The surface this nanobody covers is a mostly helical patch on HPr, the phosphocarrier protein of the phosphotransferase system, here from Eubacteriales. The patch mixes nonpolar side chains with a histidine, a serine and positively charged residues.

Target sequence: MERKVTIVNASGLHARPAGMFVKKASEFKSSVEIEFNGKKINAKSIMGVMSLGLAKGNEIKIIANGEDAQSALDALVALVESGFGE

Starting nanobody: QVQLQESGGGLVQAGGSLRLSCAASGRTSSIIAVGWFRQAPGKEREFVATVFWEDGLAVYADFVKGRFTLSRDNAKNMVYLQMNSLKPEDTAVYYCGALTKDVGGFGEGYYDYWGQGTQVTVSS

Predicted complex (target, then binder):
């Protein structure tokens, strides 16, 4: 199960937004990955998420597999679209 | 400006628990996050966990796997790392560091202030 979303906050996925994303993803039992520019990383790994170098305007694919995958995607897309409170 | 002092290290048998403390003093209002790193002999300093001061948001390195819990007490300017199910490979000097600027990462180079370290030794 997957969803595309665009980074909207000015700072992108810097330390705090990346931490918020990882924490939210970790609340779900489903596996969660991010794909960007041919890289696919574990969205529950802070070092993995930071490795993508995501900035405002970057489009990413969020991939979830498991029983709560729809709920995970809904929550993570909403978090990204909110701009991480920026 | 910000001073950090670790405590709570020591010798413990495998499977045991330790609680590390990081006491912050000085201009503590400037602290954005406090993190824990560890360094074993001959290895690079390794990220363990960090907690954001304002709301208690905590993030952990993958190797933690739920064994460590990070918490903070803003009234006392304390951060605690509860370490459970300790393994010999957890043996290291543990450092706390303070992030006082809004920056782009969790690598050790982003933390402005460091404690002196506390030794954790896990025997088999």
């Amino acid at each position: 199960m997957e969803r595309k979303v665009t980074i909207v906050n000015a700072s992108g996925l810097h330390a705090r937004p990346a931490g918020m994303f990882v924490k939210k993803a970790s609340e779900f039992k489903s596996s969660v990955e991010i794909e960007f520019n041919g890289k696919k990383i574990n969205a529950k790994s802070i070092m993995g998420v930071m490795s993508l170098g995501l900035a405002k305007g970057n489009e990413i694919k969020i991939i979830a597999n498991g029983e709560d995958a729809q709920s995970a995607l809904d929550a993570l897309v909403a978090l990204v679209e909110s701009g991480f409170g920026e | 400006q910000v001073q950090l002092q670790e405590s709570g290290g020591g010798l413990v048998q495998a499977g045991g628990s330790l609680r590390l403390s990081c006491a912050a003093s000085g201009r503590t209002s400037s602290i954005i996050a406090v993190g824990w790193f560890r360094q074993a002999p001959g290895k690079e300093r390794e990220f363990v966990a960090t907690v954001f001061w304002e709301d208690g948001l905590a993030v952990y390195a993958d190797f933690v796997k739920g064994r460590f819990t990070l918490s903070r007490d803003n009234a006392k300017n304390m951060v605690y790392l509860q370490m459970n199910s300790l393994k010999p490979e957890d043996t290291a000097v543990y450092y706390c560091g303070a992030l006082t600027k809004d920056v782009g990462g969790f690598g050790e180079g982003y933390y402005d202030y460091w404690g002196q370290g506390t030794q954790v030794t896990v025997s088999s």

Every structure and outcome here comes from computation, with nothing measured at the bench. Residues are numbered sequentially along each chain, not by an antibody scheme. Each variant makes its swaps in the incumbent, the best binder so far, and is compared with it.

## Phe52Leu and Leu57Ile

In the binder's CDR2 loop, Phe52 rests on target Arg16, and Leu57 on target Gly19, Met20 and Lys23. Do Phe52Leu and Leu57Ile together raise predicted binding?

They don't; they lower it, and the starting design stays. The variant has no reliable placement on HPr. Both swaps remain hydrophobic, so shape may matter, though neither can be blamed alone.

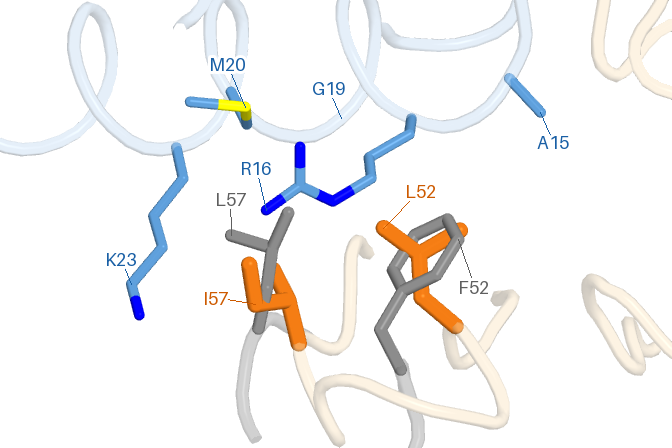
Phe52Leu and Leu57Ile, with old side chains gray, new ones orange, and target Ala15, Arg16, Gly19, Met20 and Lys23 blue. Throughout, dashed lines are the polar contacts of just the one model drawn; the text counts only contacts that most of the models share.

## Gly104Pro

Gly104, in the binder's CDR3 loop, only grazes target His14, Ala15 and Met50. How does Gly104Pro alter recognition of the target?

Predicted recognition improves greatly, and the swap is carried forward. The proline settles against target His14. Its ring restricts a backbone that glycine leaves flexible, which probably holds the loop in a shape suited to binding.

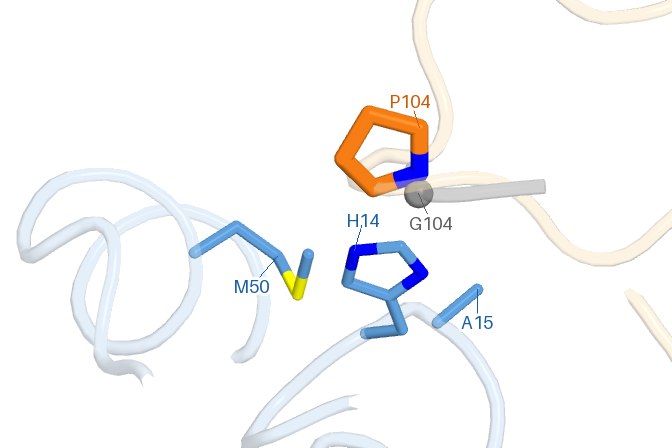
Gly104Pro beside target His14, Ala15 and Met50.

## Val59Ala and Pro104Ala

Binder Val59, in CDR2, lies against target Gly19 and Ile46, while binder Pro104 meets target His14. Does pairing Val59Ala with Pro104Ala help or hurt?

It hurts predicted binding badly, and no convincing complex emerges. Both alanines offer less nonpolar surface, and the loop may also loosen without proline, but these effects cannot be separated.

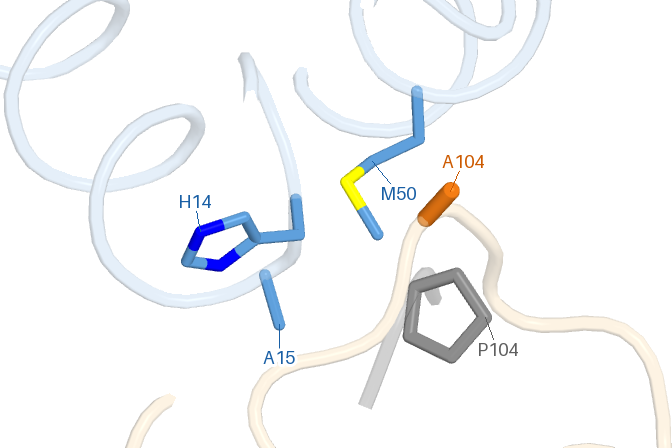
Pro104Ala with target His14, Ala15 and Met50.

## Val103Phe and Pro104Tyr

Binder Val103 shares a backbone-to-backbone hydrogen bond with target Ala15, and its neighbour Pro104 leans on target His14. True or false: with Val103Phe and Pro104Tyr, predicted binding falls short of the incumbent's?

True, by a wide margin. The binder's position becomes uncertain. Adjacent aromatic rings may be too bulky where the backbones come so close, although either swap could be responsible.

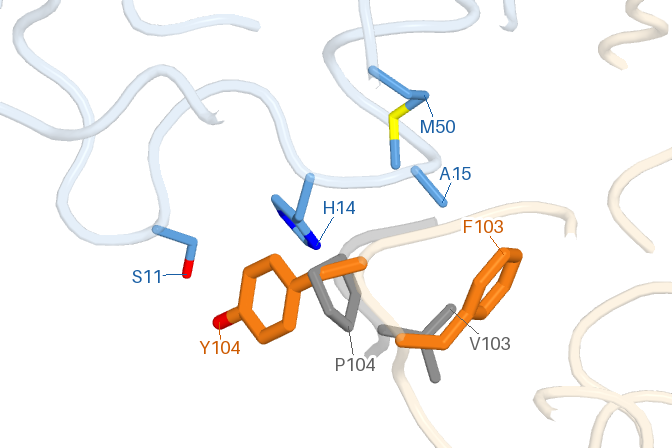
Val103Phe and Pro104Tyr near target Ser11, His14, Ala15 and Met50.

## Asp102Tyr

In CDR3, Asp102 touches target His14 and hydrogen-bonds to it. Does Asp102Tyr raise predicted binding?

It doesn't; it lowers it. The tyrosine finds no lasting contact, and a new backbone hydrogen bond between binder Pro104 and target Ala15 apparently fails to compensate. A compact hydrogen-bond acceptor seems to suit this spot better than a large ring.

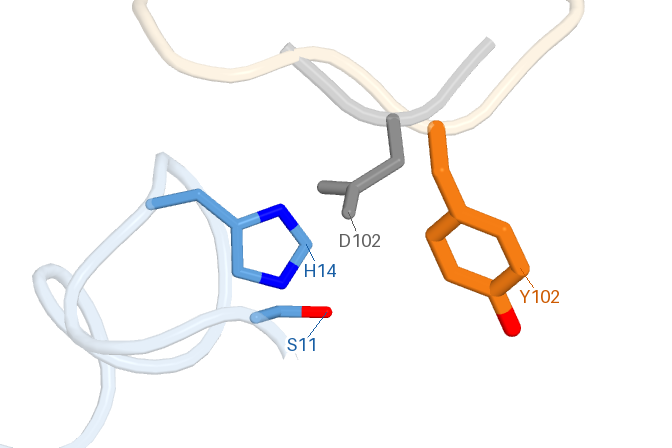
Asp102Tyr with target Ser11 and His14.

## Phe52Gln

In the incumbent, Phe52 sits against target Ala15 and Arg16. What does Phe52Gln do to recognition?

Modelled recognition worsens sharply, leaving no dependable binding arrangement. Flexible, polar glutamine is probably a poor substitute for a flat ring that can cover alanine's methyl group and the arginine side chain.

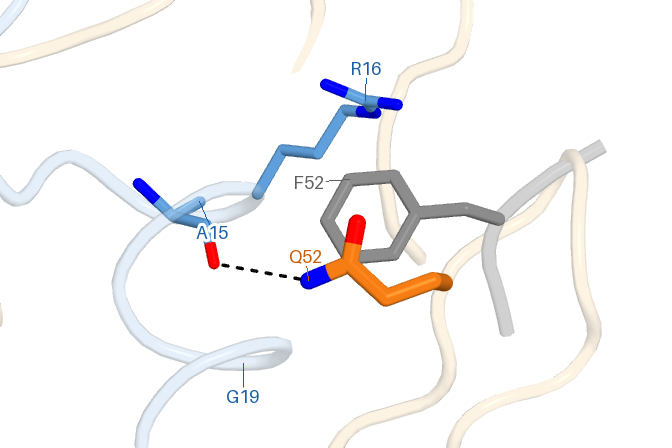
Phe52Gln near target Ala15, Arg16 and Gly19.

## Leu57Tyr

Binder Leu57 covers the target helix at Gly19, Met20 and Lys23. Does Leu57Tyr help or hurt?

It hurts predicted binding severely, and the variant cannot be placed with confidence. The target's glycine, lacking a side chain, plausibly leaves a shallow hollow that fits leucine but not a longer, rigid ring with a polar tip.

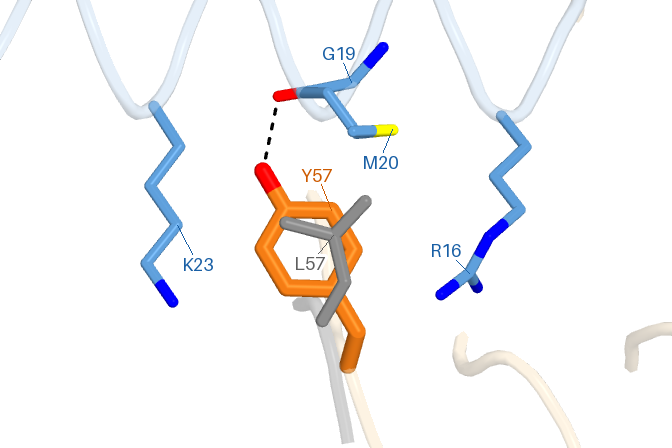
Leu57Tyr with target Arg16, Gly19, Met20 and Lys23.

## Asp55Asn

Asp55 in CDR2 forms a salt bridge with target Arg16. True or false: with Asp55Asn, the nanobody is no longer expected to bind as well as the incumbent?

True; it is expected to bind far less well, and no trustworthy complex appears. Asparagine keeps nearly the same shape but drops the negative charge, which points to charge pairing as this position's contribution.

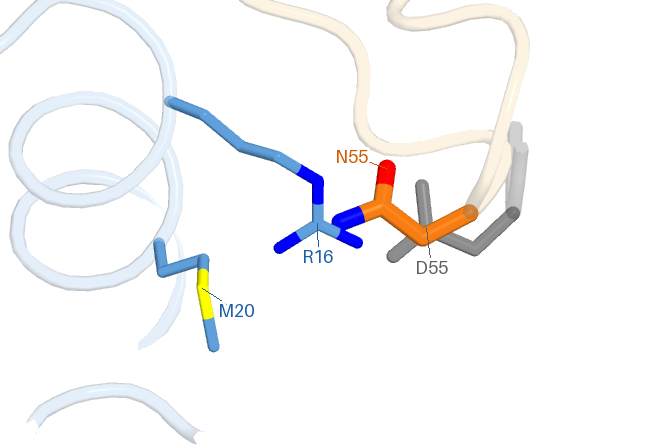
Asp55Asn near target Arg16 and Met20, with the variant laid onto the earlier design's pose.

## Val103Leu

Binder Val103 holds target Ala15 through a hydrogen bond between their backbones. Does Val103Leu raise computed binding?

It doesn't; it lowers it steeply. Leucine merely brushes target His14 and Ala15, the backbone bond is gone, and binder Asp102 loses its hydrogen bond to target His14. Valine branches right next to the backbone and favors an extended conformation, so it may help align this stretch of loop.

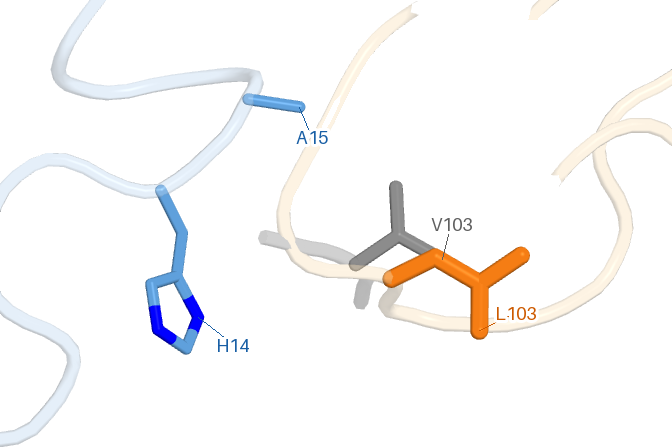
Val103Leu beside target His14 and Ala15.

## Leu57Trp

Binder Leu57 nestles among target Gly19, Met20 and Lys23. How does Leu57Trp alter recognition?

Predicted recognition becomes much worse, with no well-defined docking. As with tyrosine, the likely trouble is an aromatic side chain too large for the space, so hydrophobicity alone appears insufficient.

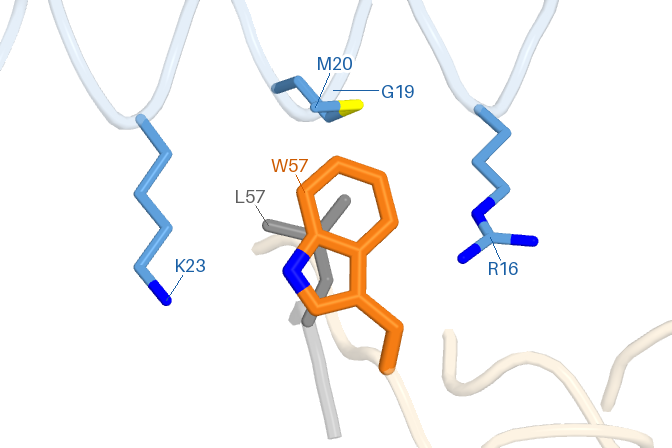
Leu57Trp with target Arg16, Gly19, Met20 and Lys23.

## Ile32Tyr

Ile32, in the binder's CDR1 loop, has no consistent contact with HPr. Does Ile32Tyr help or hurt?

It helps predicted binding, and the variant becomes the incumbent. The tyrosine reaches target Arg16. Binder Asp102 now also touches that arginine, and trades its hydrogen bond with target His14 for bonds to the backbone of target Ala15 and Arg16. The gain may come from the ring's reach, from the good match between a carboxylate and backbone NH groups, or from both.

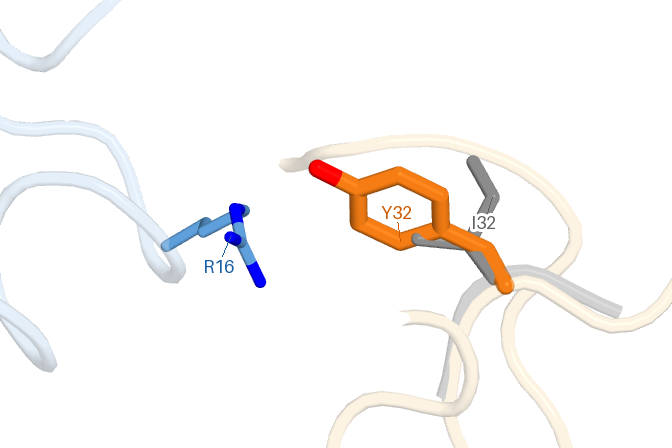
Ile32Tyr beside target Arg16.

## Trp53Leu and Gly105Ser

Trp53 in CDR2 makes no sustained target contact, and Gly105 in CDR3 just skims target Met50. True or false: with Trp53Leu and Gly105Ser, predicted binding falls below the incumbent's?

False; predicted binding improves, and both swaps are kept. Binder Leu53 still has no regular partner and Ser105 still only skims the methionine. The contacts don't explain the gain, and neither swap can claim it alone.

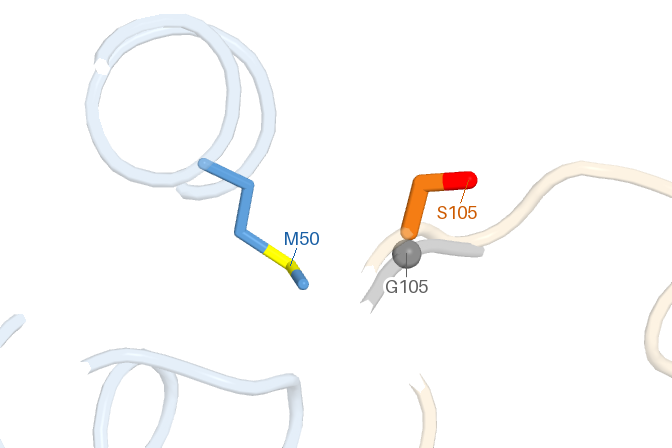
Gly105Ser near target Met50.

## Glu54Lys and Thr100Glu

Neither Glu54 in CDR2 nor Thr100 in CDR3 keeps in contact with HPr. Do Glu54Lys and Thr100Glu together raise predicted binding?

They don't; it is about flat, and the incumbent stays. Neither new side chain engages the target, so these charges may lie too far away to matter, or their effects may cancel.

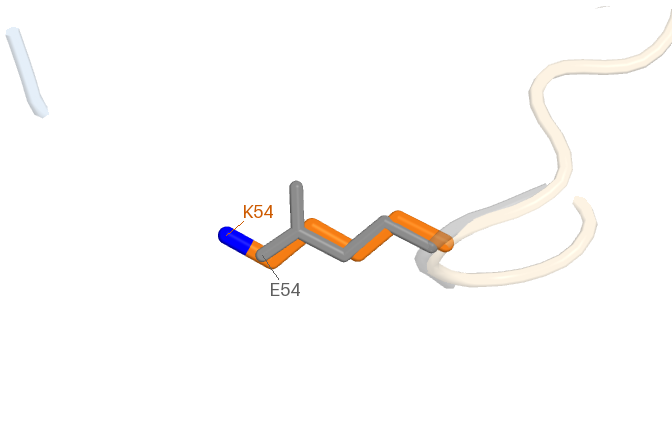
Glu54Lys, with no target residue close enough to draw.

## Lys101Arg

Lys101 in CDR3 has no stable partner on the target. How does Lys101Arg alter recognition?

Modelled recognition is essentially unchanged, and the swap is not kept. Arginine finds no partner either, and preserving the positive charge probably leaves the loop much as it is.

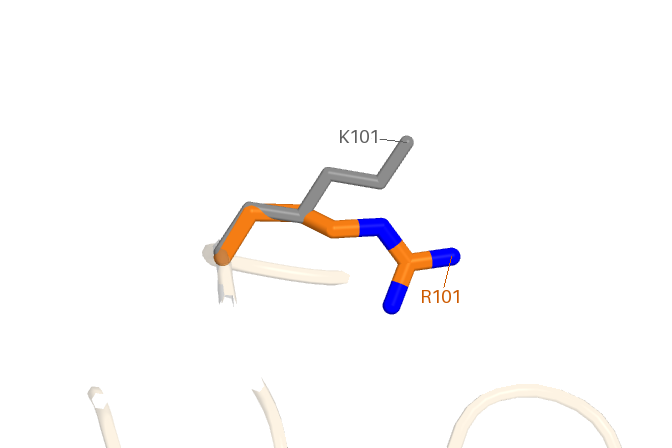
Lys101Arg, with no target residue in drawing range.

## Val59Ile and Gly105's replacement, Ser105Lys

Binder Val59 presses on target Gly19 and Ile46, while binder Ser105 lightly meets target Met50. Does combining Val59Ile with Ser105Lys help or hurt?

It hurts predicted binding a great deal. Each new residue keeps the same partners, but the binder shifts on the target. Extra bulk at either position might push it out of its preferred seat.

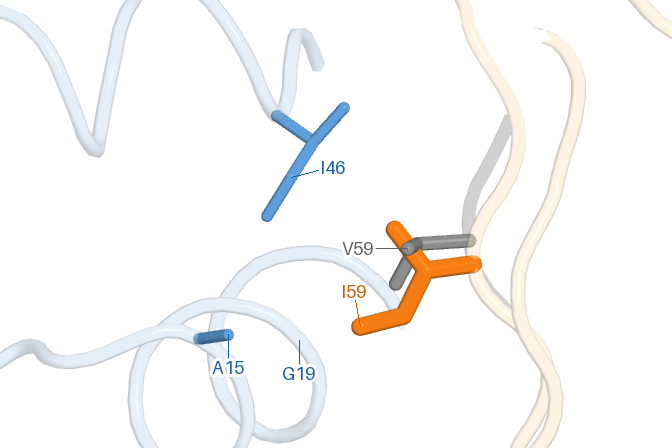
Val59Ile with target Ala15, Gly19 and Ile46.

## Asp112Ala

Asp112, late in CDR3, makes no persistent contact with HPr. True or false: with Asp112Ala, computed binding no longer measures up to the incumbent's?

True; it is far weaker, and the binder has no reliable placement. No direct contact accounts for this. The aspartate may support the fold of CDR3 from within the nanobody.

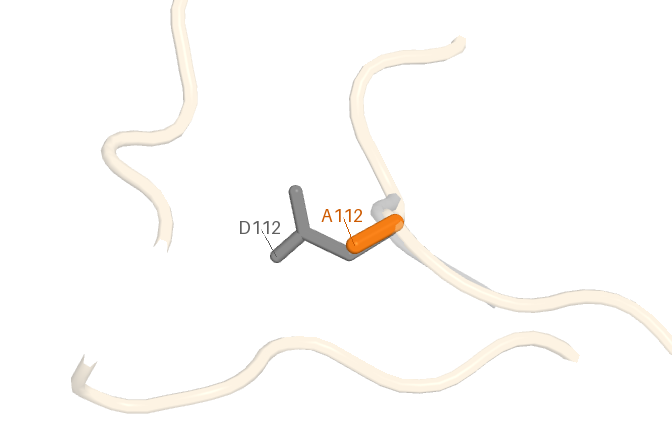
Asp112Ala, with the variant laid onto the earlier design's pose and no target residue near enough to draw.

## Tyr111Phe

Tyr111 in CDR3 has no regular contact with the target. Does Tyr111Phe raise predicted binding?

It doesn't; it lowers it greatly. Phenylalanine also stays off the target, but binder Asp102 loses its hydrogen bond to target Ala15 and its packing against target Arg16, while binder Pro104 slips off target His14. Only a hydroxyl is removed, which suggests that this group braces the loop.

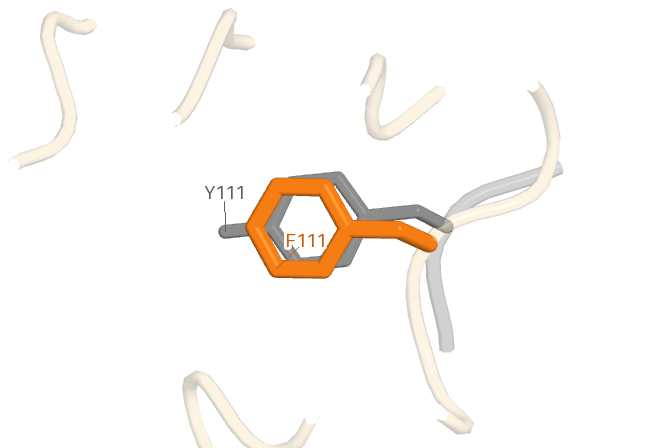
Tyr111Phe, with no target residue close enough to show.

## Pro104Ile

Binder Pro104 rests against target His14. How does Pro104Ile alter recognition?

Predicted recognition worsens. Isoleucine still meets the histidine, but binder Asp102 no longer lies snugly against target Arg16. This supports the idea that proline contributes backbone shape as well as contact surface.

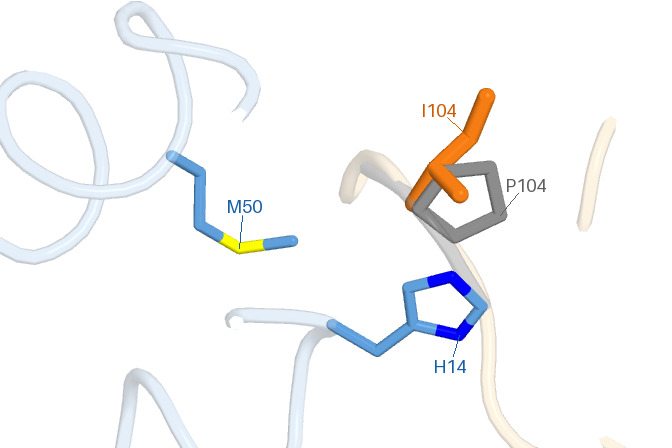
Pro104Ile beside target His14 and Met50.

## Glu54Lys

Binder Glu54 has no lasting hold on HPr. Does Glu54Lys on its own help or hurt?

Neither: predicted binding stays about level, and the incumbent remains. Lysine makes no lasting contact either. Charge seems to matter little here, unlike at neighbouring Asp55, which has a partner on the target.

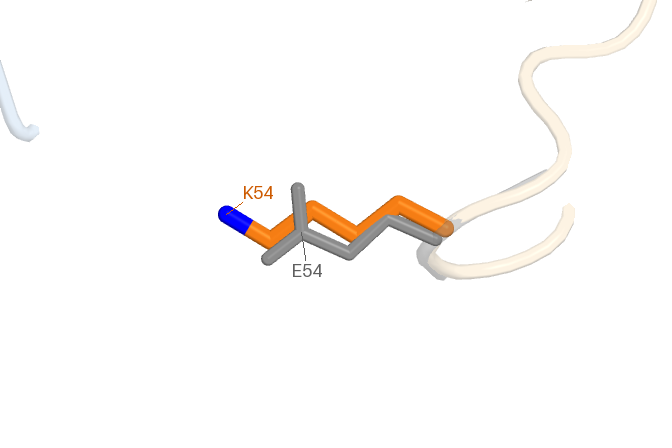
Glu54Lys alone, with no target residue near enough to show.

## What does this target want from a binder?

The best design carries Ile32Tyr, Trp53Leu, Gly104Pro and Gly105Ser. It is predicted to bind far better than the starting nanobody, with a confidently modelled interface.

Final nanobody: QVQLQESGGGLVQAGGSLRLSCAASGRTSSIYAVGWFRQAPGKEREFVATVFLEDGLAVYADFVKGRFTLSRDNAKNMVYLQMNSLKPEDTAVYYCGALTKDVPSFGEGYYDYWGQGTQVTVSS

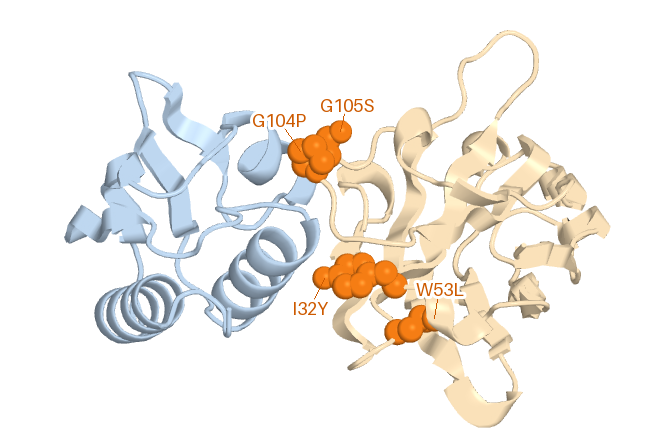
The whole final complex, with the target pale blue, the binder pale orange and the side chains that differ from the start as orange spheres.

Around target Ala15 and Arg16, the predictions favor an aromatic ring at binder position 52, a negative charge at 55 for the salt bridge, and aspartate at 102 to accept hydrogen bonds from the target backbone. Tyrosine is favored at binder position 32, although its contact with the arginine is not among those seen in the final complex. Beside target His14 and Ala15, the preference is for binder Val103, with its backbone hydrogen bond, and a rigid Pro104.

Along the target's helices, the predictions favor modest aliphatic side chains: binder Leu57 over target Gly19, Met20 and Lys23, and binder Val59 over target Gly19 and Ile46, though position 59 is only varied alongside other swaps. The remaining contacts go untested. Binder Phe106 lies on target Ala15, Ile46 and Met50, framework Phe47 meets target Met47, and framework Asp62 hydrogen-bonds to target Ser45.

The predictions argue against aromatic bulk at binder positions 57 and 102, glutamine at 52, loss of the charge at 55, and even the mild change to leucine at 103. They tolerate the swaps tried at 54, 100 and 101. They strongly favor keeping binder Tyr111 and Asp112, which have no steady hold on the target but may shape the loop that does.